# Redesigning a minibinder for a prolyl 4-hydroxylase domain protein

The target is a prolyl 4-hydroxylase alpha subunit Fe(2+) 2OG dioxygenase domain-containing protein from Pseudomonadota.

Target sequence: MIWLEKHNIDSEDTIKTISFINKYFETNKCCAEHPNCEHPKSQTDNMLFNNDEVRAYKDSFYKALRSFLKKDYQLIYEKAWSYFATELNNFTWHDHVNIRSNIEKVEEYSGIIYLNHSDRGTLFEDDNFFWSIKPKVNHWYIWPSHLQHTPQVGTTENMRYIIATAVGVKVALK

Starting binder: MEIEIEVIVRAKNEEEARRLVARMIDEYFDPRIKIPLATVQMIDPDGKTLKIFTLTEEELRRAR

Here is the predicted structure of the unmutated complex.
């Protein structure tokens, strides 16, 4: 199921996180495969939540995840990244299934938050449907990682700042 | 919490589209989320738009 939650993130924390993301893309190669590529690097590594500058967004994610699950859980793995929602990010329908073993009771969830205004969000697919949710600033959207999705291409002239997550959890039984 | 959604659905008529959209919402959205408005684009098998319309929360409830 898809979950949505609003978070009151201080503008100072948003600025700190955006500044970190900008610095990341300024100090890294444009593309992982091609030094001196003219295309902007589209995605950070998966370790974004290890950076103190992003802490407010990390904390808000796990608050949203707890609200969704309503149960205690053990974190098995965490991936968090930022990306630019450009045409390069719109080419692939994908999921975030990470565990393919017979490990029982690991539930996998994906999340996205928009740090600033965006007129385009995330497109989801099923056999008979495509659907999207209009993004709202500082709202976490959380869904099961097996759900096929792709970023929508933005139509605004402003840079869009986005954090995405993929987590595996074991939920406590009660 | 309230959201508005946009849905593209393959259906042969509006009655089928309304049922499919209501079932999709029930399947994919946590019941604690309210959807006061859904914008629906109904398409044929070839992807041609047959109609664009809206469904309110009450209309979604009735389609269930």
């Amino acid at each position: 199921m898809i979950w949505l939650e609003k978070h009151n993130i201080d503008s100072e924390d948003t600025i700190k996180t955006i500044s970190f993301i900008n610095k990341y893309f300024e100090t890294n190669k444009c593309c992982a495969e091609h030094p001196n590529c003219e295309h902007p690097k589209s995605q950070t590594d998966n370790m974004l939540f290890n950076n103190d500058e992003v802490r407010a967004y990390k904390d808000s994610f796990y608050k949203a995840l707890r609200s969704f699950l309503k149960k205690d859980y053990q974190l098995i793995y965490e991936k968090a990244w930022s990306y630019f929602a450009t045409e390069l990010n719109n080419f692939t329908w994908h999921d975030h299934v990470n565990i393919r073993s017979n490990i029982e009771k690991v539930e996998e969830y994906s999340g996205i938050i928009y740090l600033n205004h965006s007129d385009r969000g995330t497109l989801f697919e099923d056999d008979n449907f495509f659907w999207s949710i209009k993004p709202k600033v500082n709202h976490w959207y959380i869904w099961p990682s097996h759900l096929q999705h792709t970023p929508q291409v933005g139509t605004t002239e402003n840079m869009r700042y986005i954090i995405a997550t993929a987590v595996g959890v074991k939920v406590a039984l009660k | 919490m309230e959201i508005e959604i946009e849905v593209i659905v393959r259906a042969k008529n509006e009655e089928e589209a309304r049922r499919l959209v209501a079932r999709m919402i029930d399947e994919y959205f946590d019941p604690r989320i309210k959807i006061p408005l859904a914008t629906v684009q109904m398409i044929d098998p070839d992807g041609k738009t047959l109609k664009i319309f809206t469904l309110t929360e009450e209309e979604l409830r009735r389609a269930r």

Every structure and binding outcome here is computed, not measured.

## V7Y, Y28K and I33Y

What happens when tyrosines replace V7 and I33, and lysine replaces Y28? Binder V7 packs on target W131, I33 on target W3 and L4, and Y28 on target D126, W131 and L147, also hydrogen-bonding to D126.

The candidate is a far poorer predicted binder than the start, with no reliable pose. Losing Y28's ring may contribute, as may crowding from the tyrosines.

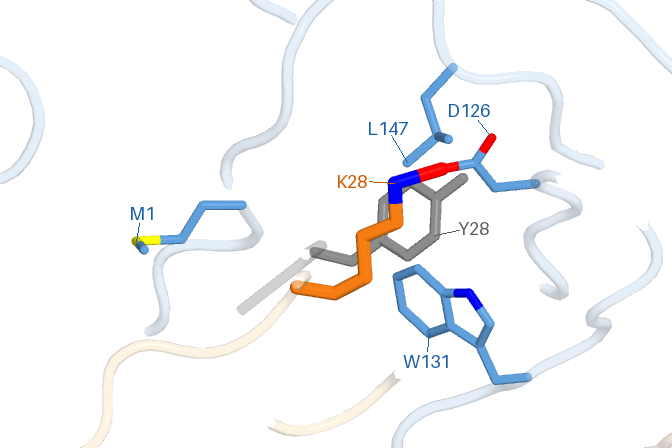
Y28K near target D126, W131 and L147, with the old side chain gray, the new one orange and target residues blue. Each close-up shows one of several predicted models, with close polar atoms joined by dashes; the description keeps to bonds found in a majority of the models.

## E6L, F29A and D30E

How do these strand and loop substitutions fare? Binder E6 and D30 pair backbones with target S132 and I2, respectively, while F29 packs against target I2, W131 and I133.

This makes a poorer predicted binder, without a dependable pose. Alanine plausibly leaves F29's hydrophobic site underfilled.

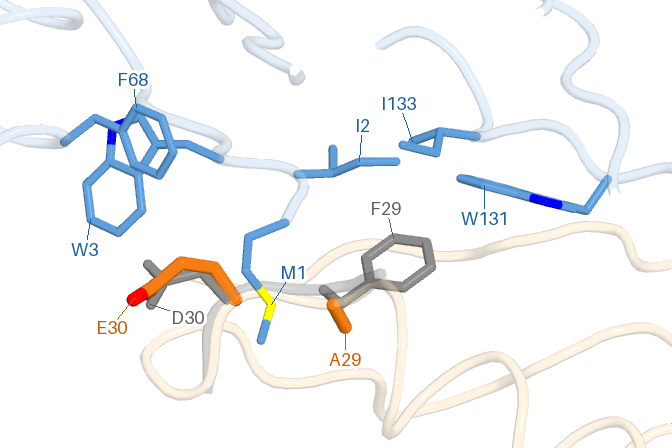
F29A and D30E beside target I2, W3, W131 and I133.

## L20M, M24T and Y28D

Can the helix take three substitutions? Binder L20 and M24 rest on target F129, and M24 and Y28 on target W131.

The result is a poorer predicted binder whose placement is uncertain. Aspartate could repel target D126, and threonine offers less hydrophobic reach than methionine.

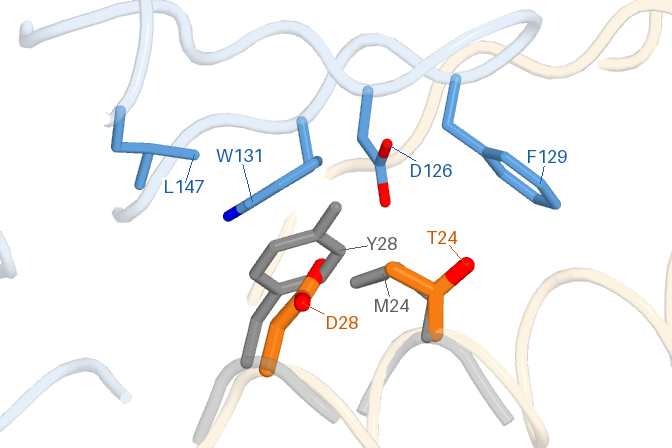
M24T and Y28D near target D126, F129 and W131.

## I5L, Y28L and F29K

What if both aromatics flanking target W131 are replaced, along with binder I5, which only grazes target S132 and I133?

A poorer predicted binder emerges, with no trustworthy pose. Removing both rings and putting a charge among hydrophobic residues are likely costs.

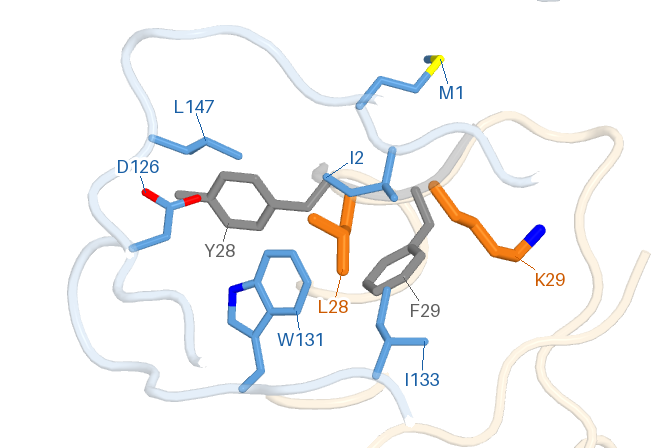
Y28L and F29K with target I2, D126, W131 and I133.

## E6R, F29V and R32E

Do two charge reversals and a smaller residue 29 suit the site? Binder E6 pairs with target S132 and F29 contacts target W131. R32 packs on target W3 and K70, despite K70's like charge, and hydrogen-bonds to the S67 and F68 backbone.

The candidate is a much poorer predicted binder, and its pose is unresolved. Glutamate complements K70 but cannot donate arginine's hydrogen bonds, which may matter alongside the lost ring.

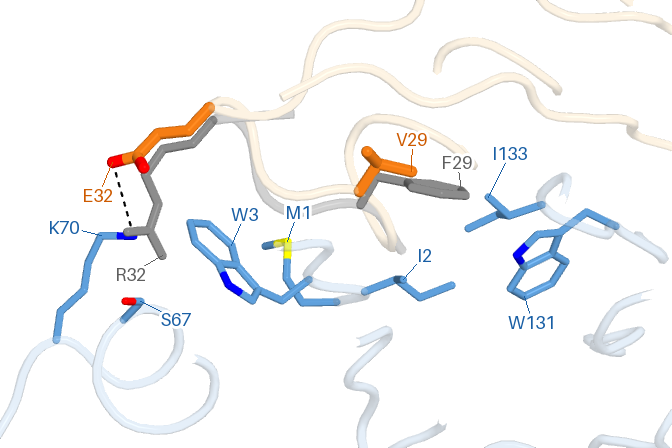
F29V and R32E near target W3, S67, K70 and W131.

## I8L, M24S and E27L

What follows from shortening M24 while placing leucines at 8 and 27? Binder I8 lies on target F130, M24 spans target F129 and W131, and E27 sits near like-charged target D126.

It is a poorer predicted binder. L8 preserves its contacts and L27 brushes target M1, but S24 misses W131 and binder L20 leaves F129, suggesting looser helix packing.

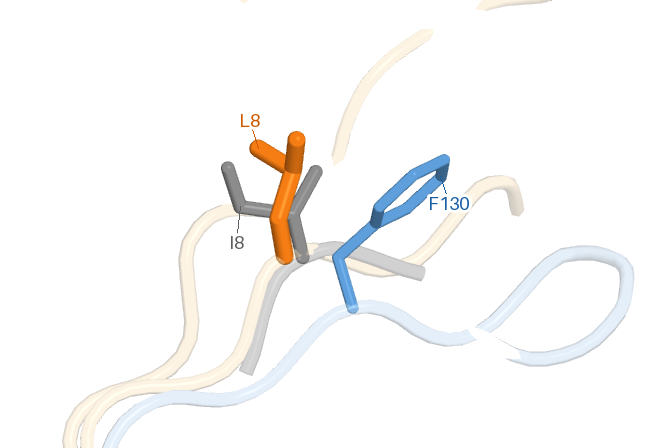
I8L next to target F130.

## V7M, Y28F and P31L

Is hydrophobic chemistry enough here? Binder V7 touches target W131, P31 touches target M1, and Y28 hydrogen-bonds to target D126.

This candidate, too, is a poorer predicted binder with an uncertain pose. Phenylalanine lacks Y28's hydroxyl, although the other substitutions could equally be responsible.

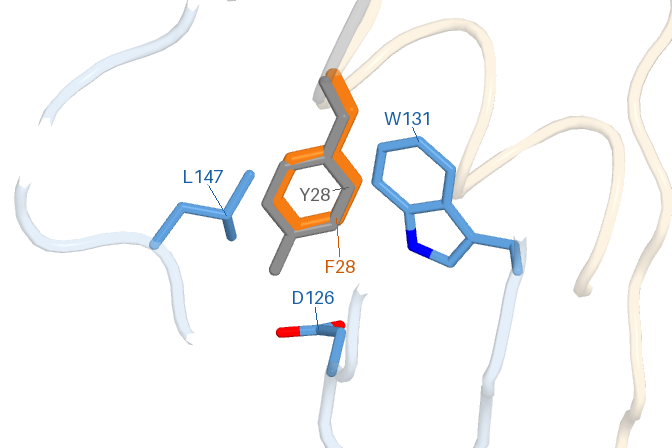
Y28F beside target D126, W131 and L147.

## E4R, E6Q and I33V

What about replacing two acids and trimming I33? Binder E4 skims target S132 through K134, E6 pairs with S132, and I33 meets target W3 and L4.

The combination gives a poorer predicted binder. All three positions keep their contacts, though binder P31 loses target M1. Arginine near target K134 may be unfavorable, but the contacts settle little.

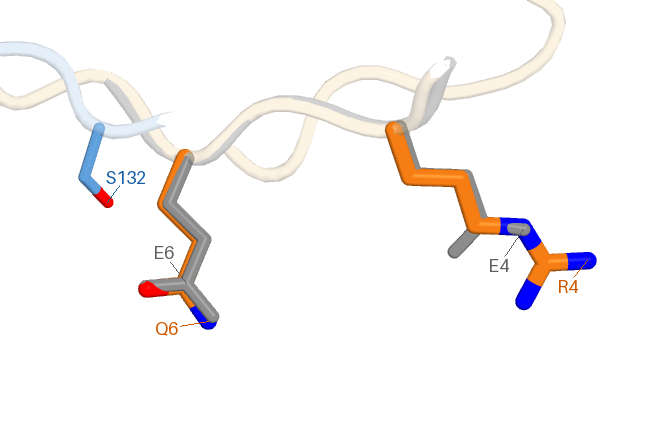
E4R and E6Q near target S132.

## I3M, F29L and I33V

Are these hydrophobic residues interchangeable? Binder I3 contacts target L4 and I133, F29 contacts target I2, W131 and I133, and I33 contacts target W3 and L4.

The swaps yield a poorer predicted binder. Binder M3 gains target Y141, but L29 loses I133, V33 loses L4, and L20 loses target F129. The smaller side chains probably cover too little.

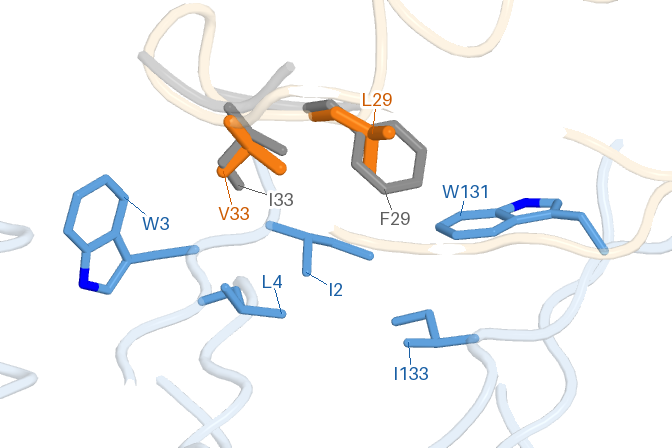
F29L and I33V among target I2, W3, L4, W131 and I133.

## E6H, I8H and L20K

How do two histidines and a lysine compare? Binder E6 and I8 pair with target S132 and F130, and L20 packs on target F129.

They make a poorer predicted binder. The histidines maintain the strand contacts, while K20 hardly reaches F129, a possible cause.

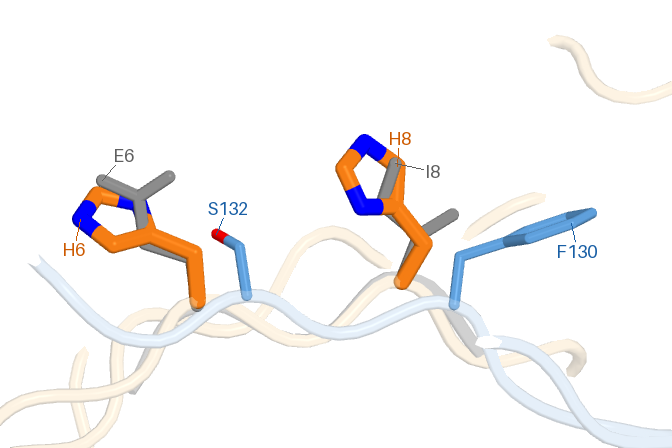
E6H and I8H along target F130 and S132.

## F29M, D30S and P31Y

Can the loop be rewritten? Binder F29 covers target I2, W131 and I133, D30 engages target I2 and W3, and P31 rests on target M1.

The rewrite is a poorer predicted binder. M29 retains only I133, S30 shifts to target M1, and Y31 finds no steady partner. Binder M1 gains target H139, but R32 loses its hydrogen bonds, suggesting a displaced loop.

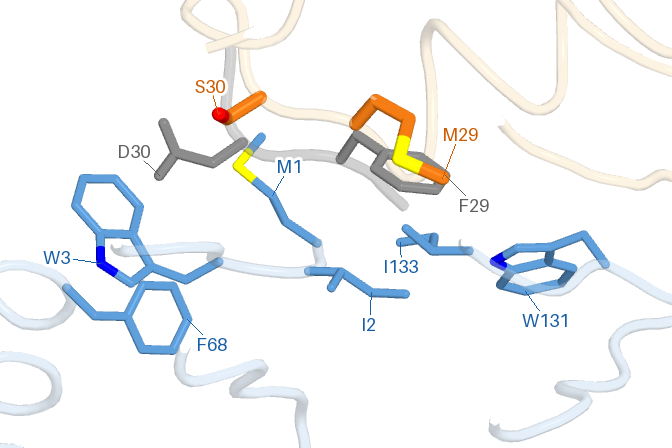
F29M and D30S near target I2, W3, W131 and I133.

## I3A, I8T and E15D

What do smaller side chains bring? Binder I3 touches target L4 and I133, I8 pairs with and packs on target F130, and E15 has no stable contact.

This is a better predicted binder, and all three substitutions enter the new incumbent. A3 keeps only L4, T8 holds F130, and D15 stays clear, while binder E4 now packs on target K134. Alanine may let the N-terminus settle differently, and threonine suits strands, but neither effect is isolated.

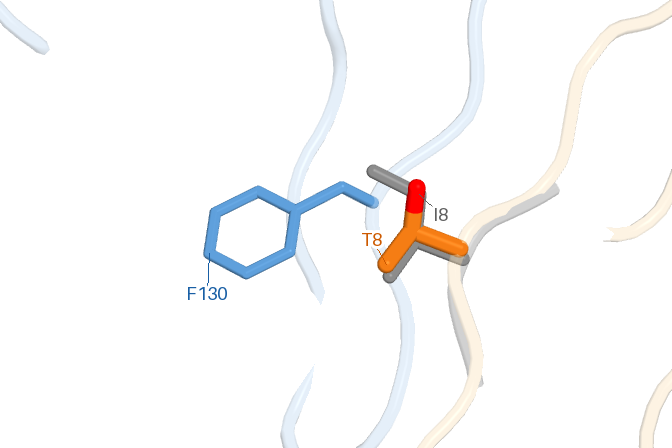
I8T beside target F130.

## M1V, E4Y and I33F

Would valine and two aromatics suit these loops? In the incumbent, M1 contacts target W3 and E5, E4 pairs with and packs on target K134, and I33 meets target W3 and L4.

The candidate is a far poorer predicted binder. Binder V1 moves onto L4, which A3 loses, and D30 gains target M1. F33 keeps its partners, but Y4 retains only backbone pairing, so lost side-chain contact with K134 may contribute.

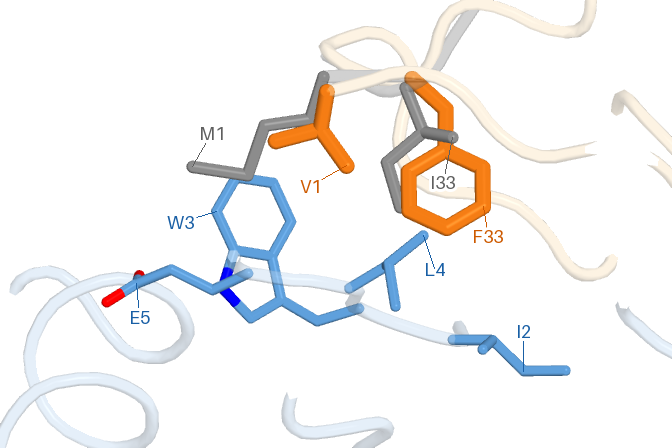
M1V and I33F near target W3, L4 and E5.

## M1L, A3I and E27L

What if isoleucine returns alongside two leucines? Binder M1 touches target W3 and E5, A3 touches target L4, and E27 neighbors target D126.

A much poorer predicted binder results. L1 contacts L4 and E5, I3 regains target I133, and L27 grazes target M1. However, binder E4 and T8 stop packing on target K134 and F130, hinting that bulk at position 3 shifts the strand.

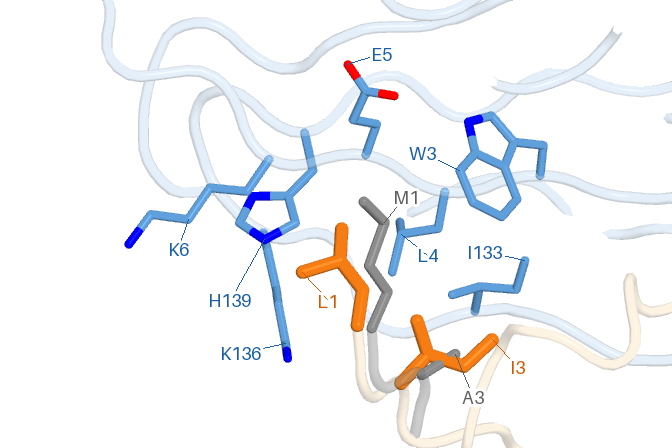
M1L and A3I near target W3, L4, E5 and I133.

## I5L, L20I and E27K

Does a charge reversal with two conservative swaps matter? Binder I5 now packs on target I133, L20 rests on target F129, and E27 lies near target D126.

This is neither a better nor a poorer predicted binder to any real degree, so the incumbent stays. L5 and I20 keep their partners, and K27 forms a salt bridge with D126. Binder Y28 gains F129 while A3 loses target L4, so gains and losses may cancel.

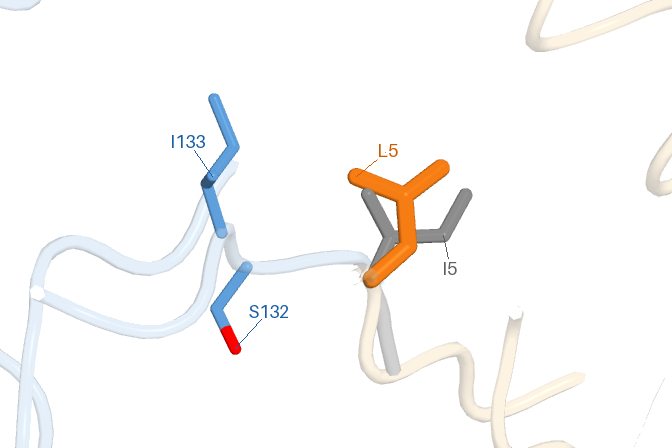
I5L alongside target S132 and I133.

## E6T, L20R and E27R

How about a threonine and two arginines? Binder E6 pairs with target S132, L20 contacts target F129, and E27 faces acidic target D126.

The candidate is a better predicted binder and becomes the incumbent, carrying all three forward. T6 preserves the pairing, R20 packs on F129, and R27 forms a salt bridge with target D127, although A3 loses target L4. Charge complementarity and threonine's strand preference may both help; the lysine candidate suggests a salt bridge guarantees nothing.

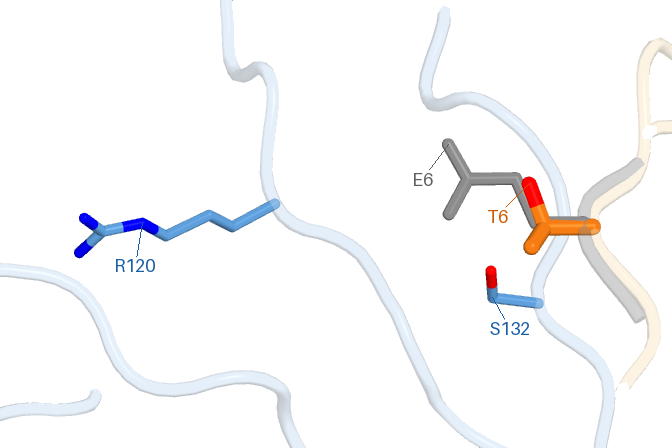
E6T near target R120 and S132.

## E2D, I5P and F29Q

Can the interface accommodate proline and glutamine? Binder E2 makes a backbone hydrogen bond to target K136, I5 packs on target I133, and F29 covers target I2, W131 and I133.

This is a far poorer predicted binder. D2 keeps its bond, but P5 scarcely touches the target, Q29 trades packing for a hydrogen bond to I2's backbone, and binder E4 loses its packing and salt bridge with target K134. Lost hydrophobic coverage and a distorted strand are plausible reasons.

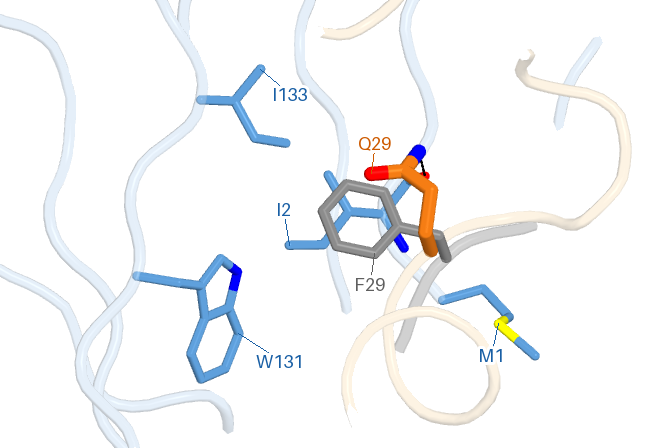
F29Q among target I2, W131 and I133.

## E4K, I5N and F29Y

What happens with lysine, asparagine and an added hydroxyl? Binder E4 forms a salt bridge with target K134, while I5 and F29 share target I133.

The outcome is a much poorer predicted binder, lacking a credible pose. K4 could repel K134, and the other substitutions make a hydrophobic contact more polar.

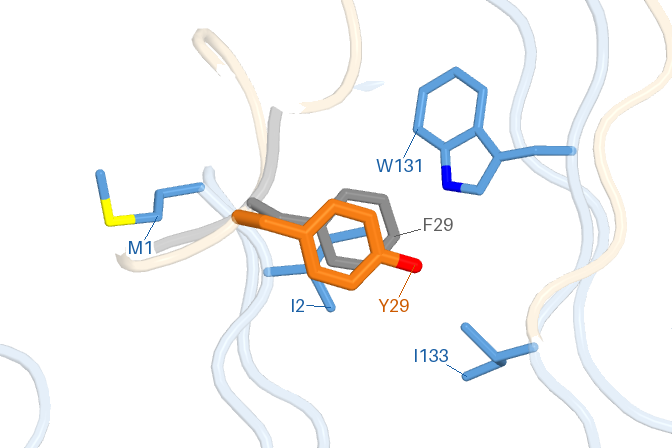
F29Y beside target I2, W131 and I133.

## V7P, R10K and F29R

Will proline and two basic replacements fit? Binder V7 and F29 contact target W131, while R10 only brushes target N128.

They produce a far poorer predicted binder that cannot be placed reliably. Proline may bend the strand, and arginine brings charge into a hydrophobic patch.

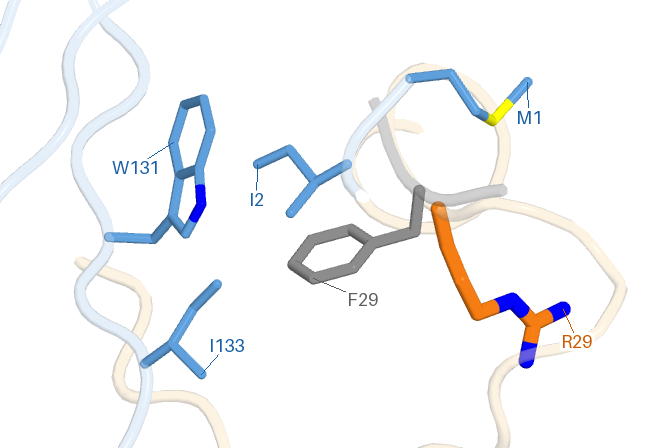
F29R near target I2, W131 and I133.

## What the target wants

The best design combines I3A, E6T, I8T, E15D, L20R and E27R. It is a far better predicted binder than the start, with a confidently modelled interface.

Final binder: MEAEITVTVRAKNEDEARRRVARMIDRYFDPRIKIPLATVQMIDPDGKTLKIFTLTEEELRRAR

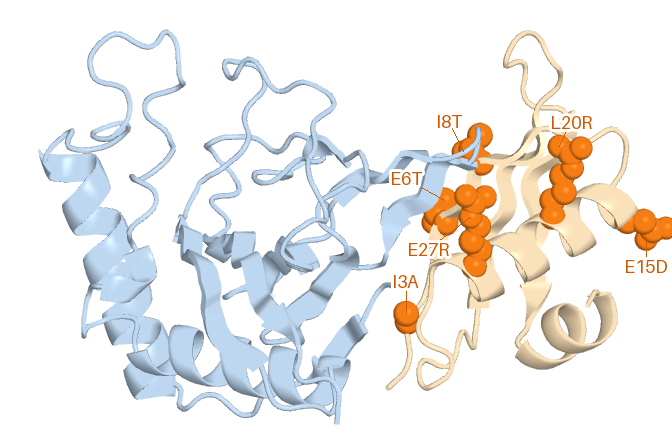
The final complex, with the target pale blue, the binder pale orange and substituted side chains as orange spheres.

The predictions favor a binder strand whose positions 4, 6 and 8 pair with target K134, S132 and F130. Glutamate suits position 4, threonines suit 6 and 8, and small alanine suits 3. Hydrophobic binder residues I5, V7, V9 and M24 cover target I133, W131 and F129. On the helix, arginine at 20 can pack on F129, and arginine at 27 complements target D127.

Binder Y28 supplies a ring for target W131 and a hydrogen bond to D126, while F29 covers target I2, W131 and I133. Every candidate replacing either is a poorer predicted binder, though always with other substitutions present. The predictions also favor keeping D30, R32 and I33 around target W3, with R32 bonding to the target's S67 and F68 backbone.

They argue against strand prolines, positive charge facing target K134, and smaller or polar replacements at binder positions 24 and 29.